# Varying a minibinder against peptide deformylase

The target is peptide deformylase from the Patescibacteria group, possibly a single domain of the full protein. This enzyme removes the formyl group from the N-terminus of newly made proteins.

Target sequence: MKKIVQKEDKILREHTKEIPVGEITTPKIKKVLKEMSEALKSQSDGVAIAAPQIGYLLSTFVVSGKIFHKDFVRGEKEFKKIPEEEIQKNLIFINPKISKLSKEKEWLPEGCLSVRWLYGKNRRSKKATVTAYDENGKKFQRGASGLLAQIFQHETDHLRGVLFIDNAKDVKEELPK

Starting binder, 63 residues: MLVVRKLKGIFKLFDEETESKYTAWKYDGEWIFKKINDDGSVDATDEEKEKAKKAIEEFLKKQ

Folding the sequences together gives this model.
Amino acid sequence: MKKIVQKEDKILREHTKEIPVGEITTPKIKKVLKEMSEALKSQSDGVAIAAPQIGYLLSTFVVSGKIFHKDFVRGEKEFKKIPEEEIQKNLIFINPKISKLSKEKEWLPEGCLSVRWLYGKNRRSKKATVTAYDENGKKFQRGASGLLAQIFQHETDHLRGVLFIDNAKDVKEELPK
Amino acid sequence: MLVVRKLKGIFKLFDEETESKYTAWKYDGEWIFKKINDDGSVDATDEEKEKAKKAIEEFLKKQ
């Protein structure tokens, strides 16, 4: 299982490369996506992960299917109570581009699997639309609000070398108990 | 003037004149400087790196 790199690692500051569309369904890319999902699953508080966080400078991120469960509650303890068989498949975004952002913005709390254990508030658009390819190489467009819109903005920032702490306010360390 | 903040092993810098944002840290004994703008994380110029380094040194002297 791939290690999740931390904020001091230079790879998190690099720009990723797009995956050629004809390569999306190859065993090489399938392995990368599987490793991303496994790393994400290893983190009970994790809701999404971008490829650079496990050492791949590729333009892709994965969102945990658990965020769509009716009993999902933001917090480590609640993640463990949801039966795994009830959790939706992860969403995979390859070569994602944000194609629309709402003018309305809000300050939202954020953390990051690569910026342990710092938390802060970022100003994010309330709604966001991403255009991307799925794991089968099919192009799609997905609009979002709430947590998913926040995830879109957070994860696409990773693909251009931006960490949430770069623009966050009220950044504080909150060690797990 | 560069306003400096330290965040557990990394520095955030803000240039009040140009409104430019920077982050800097040591990795394998070397300073790394990055400018953060609308294009994402980009390389800082040599001038920007020198200015940031001096501001960090001044910040650390006051600790």

The site combines an N-terminal stretch of the target (K7 to K10 and R13 to H15) with residues nearer its C-terminus, including R160, G161, I165 to A168, V171 and E173. It mixes helix and loop, and the binder meets it with four strands and adjoining loops. All structures and binding effects described here are computed predictions, and none has been measured in a laboratory.

Each variant is built from, and compared with, the parent, meaning the best design up to that point. Changes always refer to binder residues.

## D38F+S41W

Both positions lie in the loop after the binder's fourth strand. D38 makes a backbone hydrogen bond to target R160. S41 hydrogen-bonds with the target at R13, H15 and R160, and rests against R13 and G161.

With D38F+S41W, the binder ends up binding far worse in the prediction. It has no reliable placement, so new contacts cannot be read. Tryptophan may be too bulky for the serine's niche, but the two changes cannot be separated.

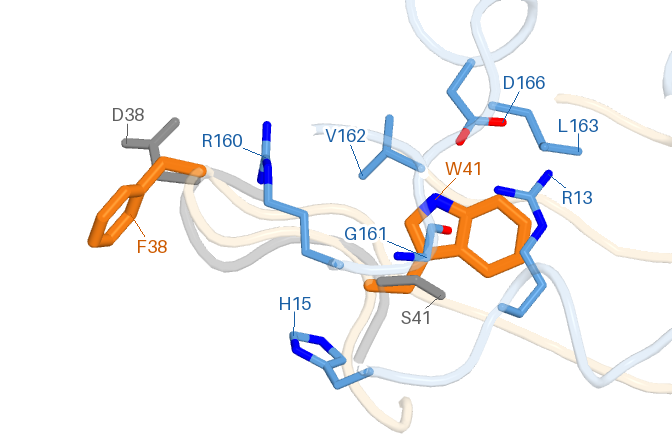
D38F+S41W laid onto the parent's pose near target R13, H15 and R160, with old side chains gray, new ones orange and target residues blue. Only one of the repeated predictions is pictured each time, with dashes for its possible hydrogen bonds; only those that persist from model to model count as bonds in the text.

## K34N

K34, on the fourth strand, lies against target R13.

Should the binder carry K34N, its predicted affinity falls sharply. The docking becomes uncertain. Since both original residues are positive, the contact presumably relies on lysine's long hydrocarbon stem, which asparagine lacks.

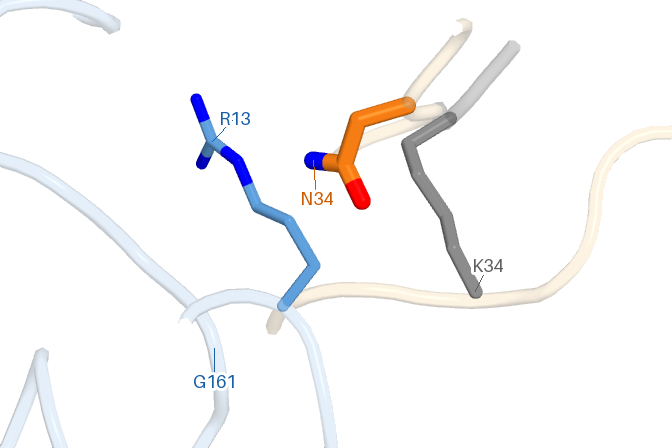
K34N beside target R13 and G161.

## L7M+I10Y

L7, on the first strand, touches target V171. I10, on the second, sits against target K7 and I165.

The modelled effect of L7M+I10Y on target engagement is a large reduction, with no dependable arrangement of the complex. Flexible methionine and large tyrosine may fit this nonpolar patch less neatly than the branched originals, though either could be responsible.

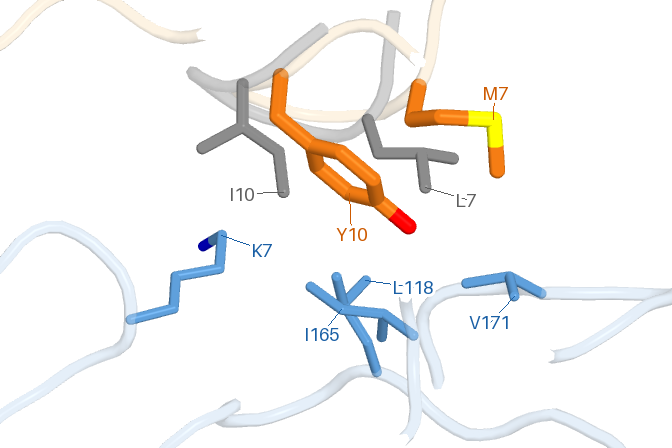
L7M+I10Y with target K7, L118, I165 and V171.

## I10D+S41T

Binder I10 supplies nonpolar contact with target K7 and I165, while S41 holds the hydrogen bonds around target R13, H15 and R160.

Carrying I10D+S41T, the binder is predicted to be much weaker than the parent. Its position on the target is unresolved. A charge beside I165 and an extra methyl group in the loop are both plausible liabilities.

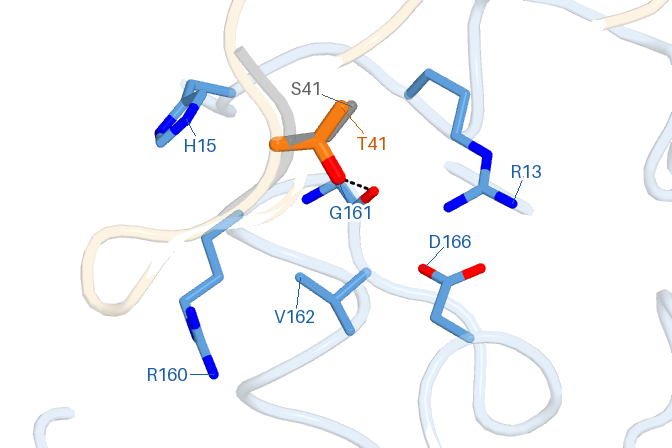
The S41T change of this pair, near target R13, H15, R160 and G161.

## Y27Q

Y27, on the third strand, leans its ring against target K10.

Y27Q comes out tighter than the parent in the model. Q27 forms a hydrogen bond to the backbone of target K10. A flexible amide probably suits this accessible stretch of main chain better than a rigid ring does. The change is carried into the parent.

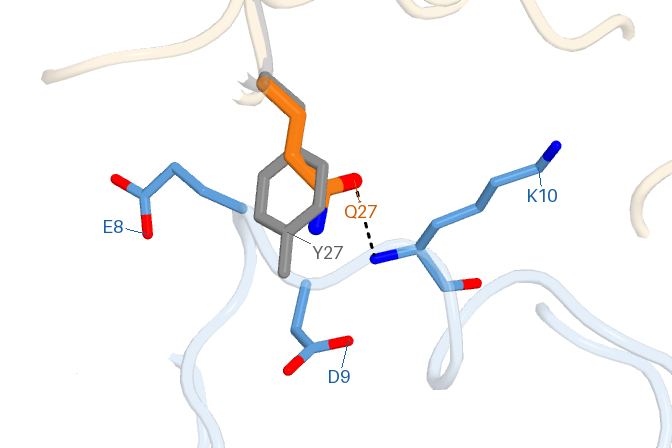
Y27Q next to target E8, D9 and K10.

## I36R

I36, on the fourth strand, contacts target D166.

As for I36R, the binder ends up with far worse predicted binding and no trustworthy docked position. Arginine might seem a natural partner for aspartate, but target R13 is also close. Crowding, charge repulsion or the loss of a good strand-forming residue could outweigh any attraction.

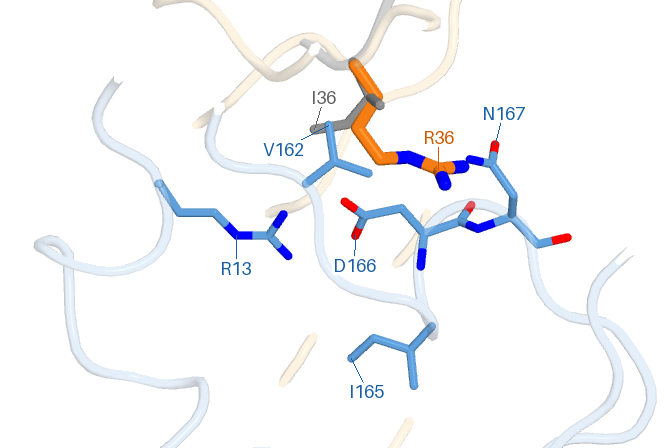
I36R laid onto the parent's pose among target R13, I165, D166 and N167.

## W25Y

W25, on the third strand, hydrogen-bonds to the backbone of target E8 and lies across target E8, K10 and R13.

If the binder carries W25Y, its computed affinity falls. Y25 still touches E8 and R13 but loses the hydrogen bond and the K10 contact. Elsewhere, binder K8 picks up target L118 and Q27 settles against target K10. Tryptophan's broad ring and well-placed NH appear to be worth more than these gains.

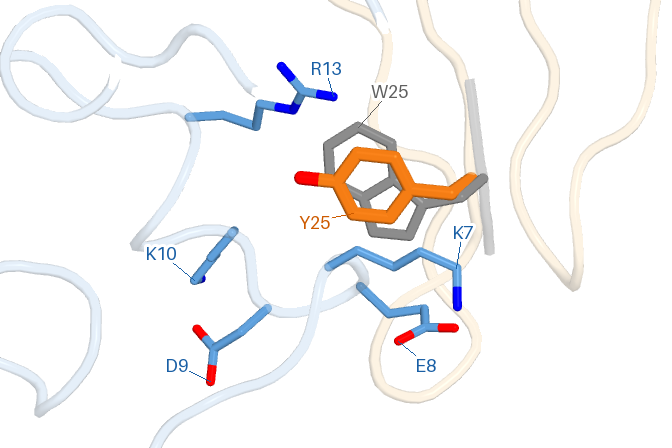
W25Y with target E8, K10 and R13.

## I10Q

Binder I10 fits against target K7 and I165.

Predicted engagement with I10Q is greatly reduced, and the model finds no convincing way to seat the binder. This single change shows that position 10 is sensitive on its own. Together with the tyrosine and aspartate variants, it suggests a need for a compact hydrophobic side chain.

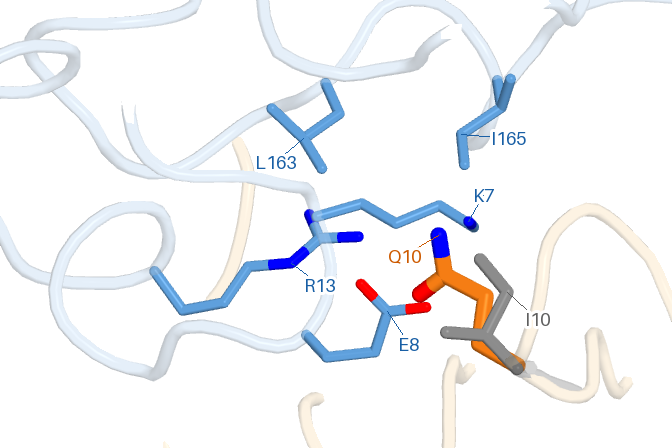
I10Q laid onto the parent's pose near target K7, R13 and I165.

## K12V

K12, on the second strand, hydrogen-bonds to the backbone of target I165 and A168 and runs alongside I165 and D166.

Carrying K12V, the binder is expected to be far weaker than the parent. V12 only grazes I165 and D166, and binder I10 loses its contact with I165. New interactions appear between binder R5, T23 and N37 and target A168, R13 and R160, respectively. They apparently cannot replace a lysine amine that reaches two backbone carbonyls.

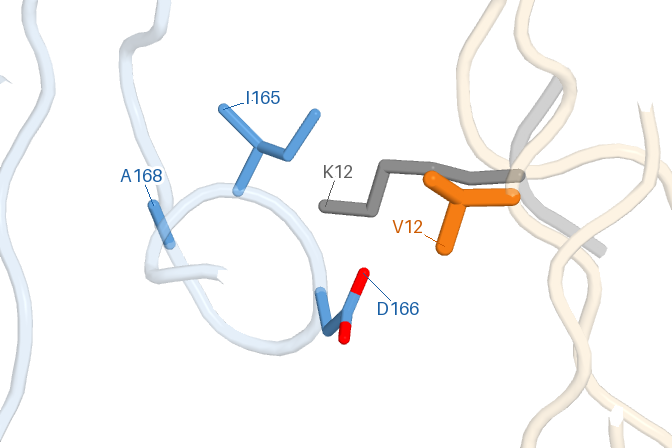
K12V facing target I165, D166 and A168.

## N37D

N37, in the loop after the fourth strand, has only marginal contact with target R160.

N37D is flagged as much looser than the parent in the prediction. D37 is just as peripheral, so the contacts do not explain the loss. The added charge might disturb a loop that already contains binder D38 and D39.

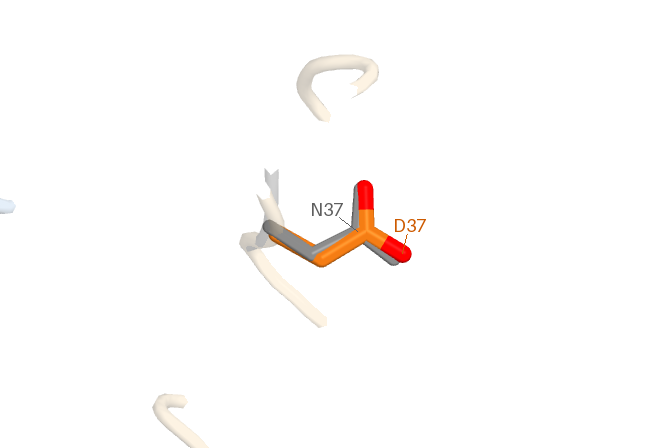
N37D, with no target residue close enough to be drawn.

## G40I+S41W

Binder G40 skims target H15, R160 and V162. Its neighbor S41 hydrogen-bonds to target R13, H15 and R160.

With G40I+S41W, modelled binding ends up far worse, and no credible complex emerges. Two large side chains probably crowd or reshape this closely fitted loop, although their separate effects are unknown.

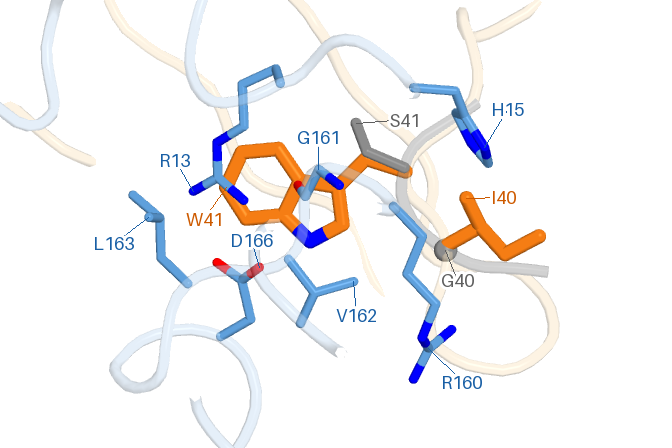
G40I+S41W laid onto the parent's pose near target R13, H15, R160 and V162.

## K12L

Binder K12 bridges the backbone of target I165 and A168, and also contacts D166.

Should the binder carry K12L, its expected affinity drops, though less steeply than with valine. L12 makes only faint contact with I165 and D166. Neither hydrophobic side chain can donate hydrogen bonds, which likely accounts for their shared deficit.

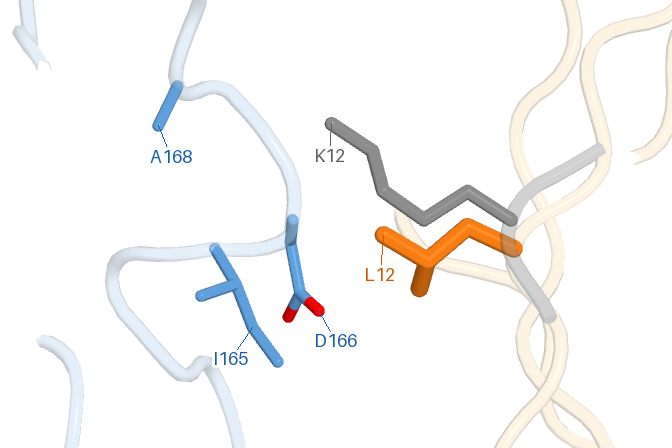
K12L near target I165, D166 and A168.

## K8R+K21I

Binder K8, in the loop between the first two strands, forms a salt bridge with target E173 and a backbone hydrogen bond to target K7. K21, on the third strand, hydrogen-bonds to target N167.

The computed effect of K8R+K21I is a large loss of engagement, leaving the binding mode uncertain. Isoleucine cannot make the side-chain bond to N167, and arginine keeps the charge but alters its geometry. Either or both may matter.

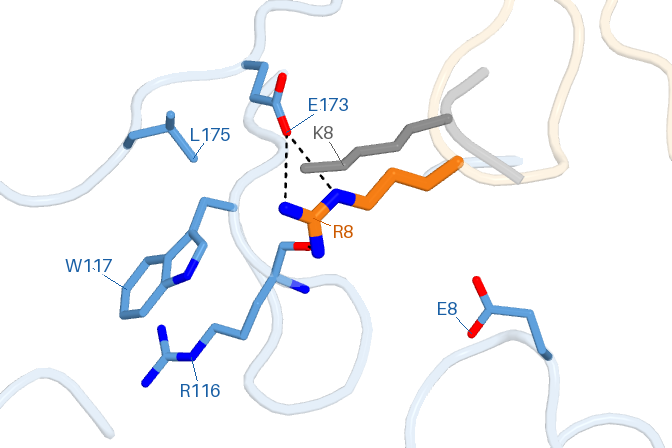
The K8R change of this pair, with target E8, R116, W117 and E173.

## L7P

In the current parent, binder L7 nestles against target I165 and V171.

Carrying L7P, the binder is predicted to be much weaker. P7 touches target L118, V171 and K172. Binder K6 gains contact with V171, K8 with L118, and T23 hydrogen-bonds to D166. However, binder K8 loses its hydrogen bond to target K7 and its close contact with E173, and K12 loses its bond to A168. Proline, rigid and lacking a backbone NH, probably distorts the strand and shifts its neighbors.

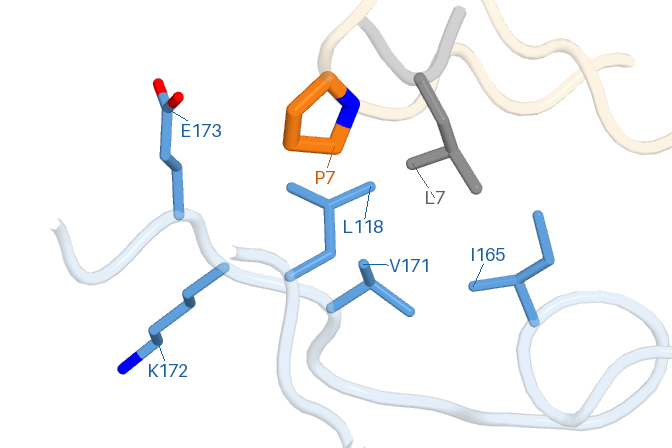
L7P with target L118, I165, V171 and K172.

## I32W+D38Q

I32, on the fourth strand, touches target K10. Binder D38 makes a backbone hydrogen bond to target R160.

I32W+D38Q registers as tighter than the parent in the model. W32 still contacts K10, and Q38 keeps the bond to R160. An indole may offer lysine a broader surface, and glutamine removes a charge from an acidic loop, but the contacts do not show which change helps. Both join the parent.

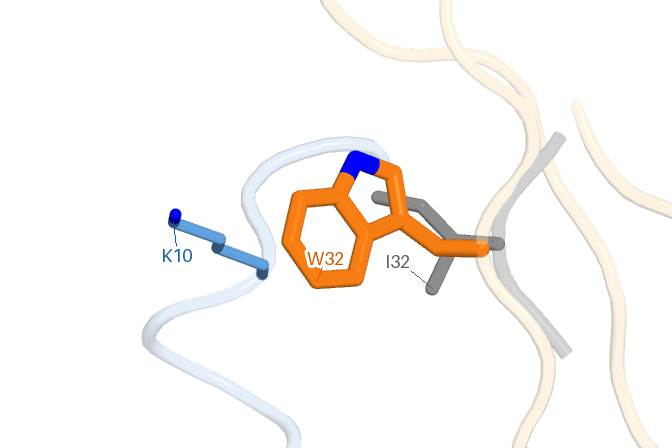
The I32W change of this pair, beside target K10.

## Q38L

The parent's Q38 uses its backbone to hydrogen-bond with target R160.

With Q38L, the binder ends up binding worse by prediction. L38 keeps that bond, so the contacts offer no explanation. This side chain may face solvent, where glutamine would be more comfortable than leucine.

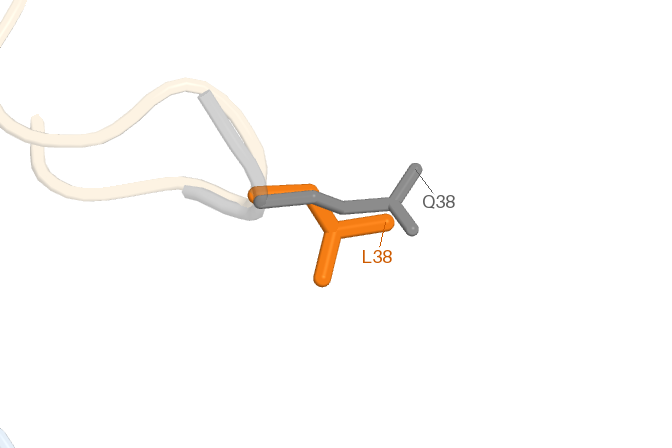
Q38L, with no target residue near enough to appear.

## G9N+W25D

Binder G9, in the loop after the first strand, brushes target E8. W25 covers target E8, K10 and R13 and hydrogen-bonds to the E8 backbone.

Should the binder carry G9N+W25D, its modelled affinity falls steeply. No reliable docking remains. Aspartate removes the ring and brings negative charge near target E8 and D9. That reading agrees with W25Y, but G9N may also contribute.

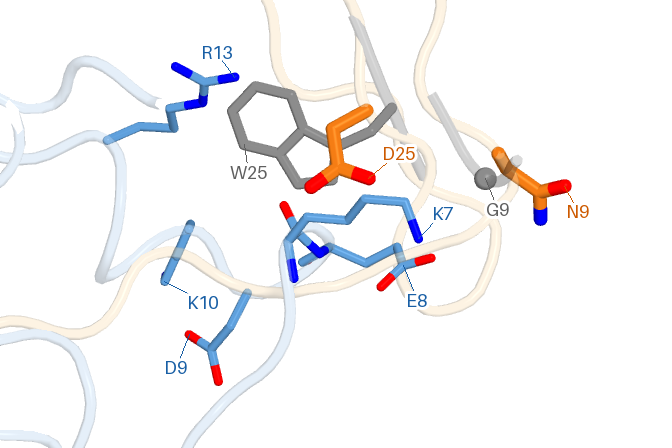
G9N+W25D laid onto the parent's pose near target E8, D9, K10 and R13.

## G40A

Binder G40 is in light contact with target H15, R160 and V162.

Predicted engagement with G40A is far below the parent's, and the placement is doubtful. Because a single methyl group is enough, the loop probably needs either glycine's backbone freedom or the space it leaves.

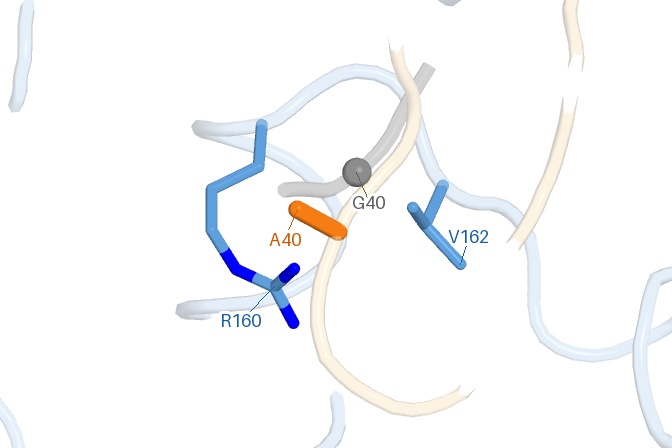
G40A beside target R160 and V162.

## G40N+S41T

Binder G40 passes lightly over target H15, R160 and V162, while S41 hydrogen-bonds to R13, H15 and R160.

Carrying G40N+S41T, the binder is expected to be far weaker than the parent, with no well-defined position on the target. Given G40A, losing the glycine could be sufficient, so the cost of threonine remains unknown.

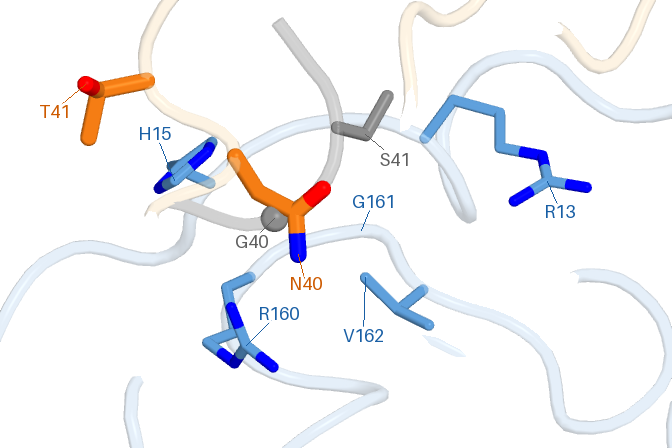
G40N+S41T laid onto the parent's pose near target R13, H15, R160 and V162.

## The resulting design

The best design overall carries Y27Q+I32W+D38Q.

Final binder sequence: MLVVRKLKGIFKLFDEETESKYTAWKQDGEWWFKKINQDGSVDATDEEKEKAKKAIEEFLKKQ

It is predicted to bind far better than the starting design, with a confidently modelled interface. The original hydrogen bonds and salt bridge persist. In addition, binder Q27 bonds to the backbone of target K10 and touches D9, W25 reaches target K10, and D39 makes a backbone hydrogen bond to target H15.

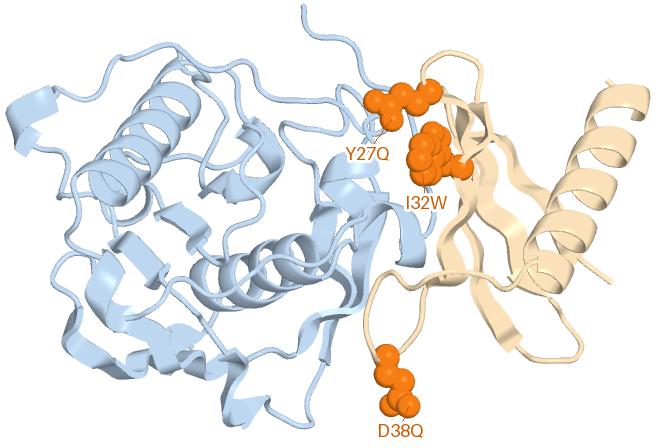
The final complex, with the target pale blue, the binder pale orange and the side chains of Y27Q+I32W+D38Q as orange spheres.

## What this target wants from a binder

The predictions favor side chains that hydrogen-bond to the target's backbone: binder K12 to I165 and A168, W25 to E8, and Q27 to K10. They also favor branched hydrophobic residues at binder positions 7, 10 and 36, facing target V171, I165 and D166, and a long lysine at 34 against target R13.

In the binder's loop near target H15 and R160, the model prefers glycine at 40, asparagine over aspartate at 37, and glutamine over leucine at 38. W32 and Q38 are favored over the starting residues as a pair. Binder S41, K8 and K21 make specific polar contacts and look worth keeping, although none is changed alone.

The predictions argue against proline at 7, polar residues at 10, hydrophobic replacements at 12, a smaller side chain at 25 or 34, arginine at 36, and added bulk at 40. New contacts elsewhere do not make up for lost hydrogen bonds to the target's backbone in these models.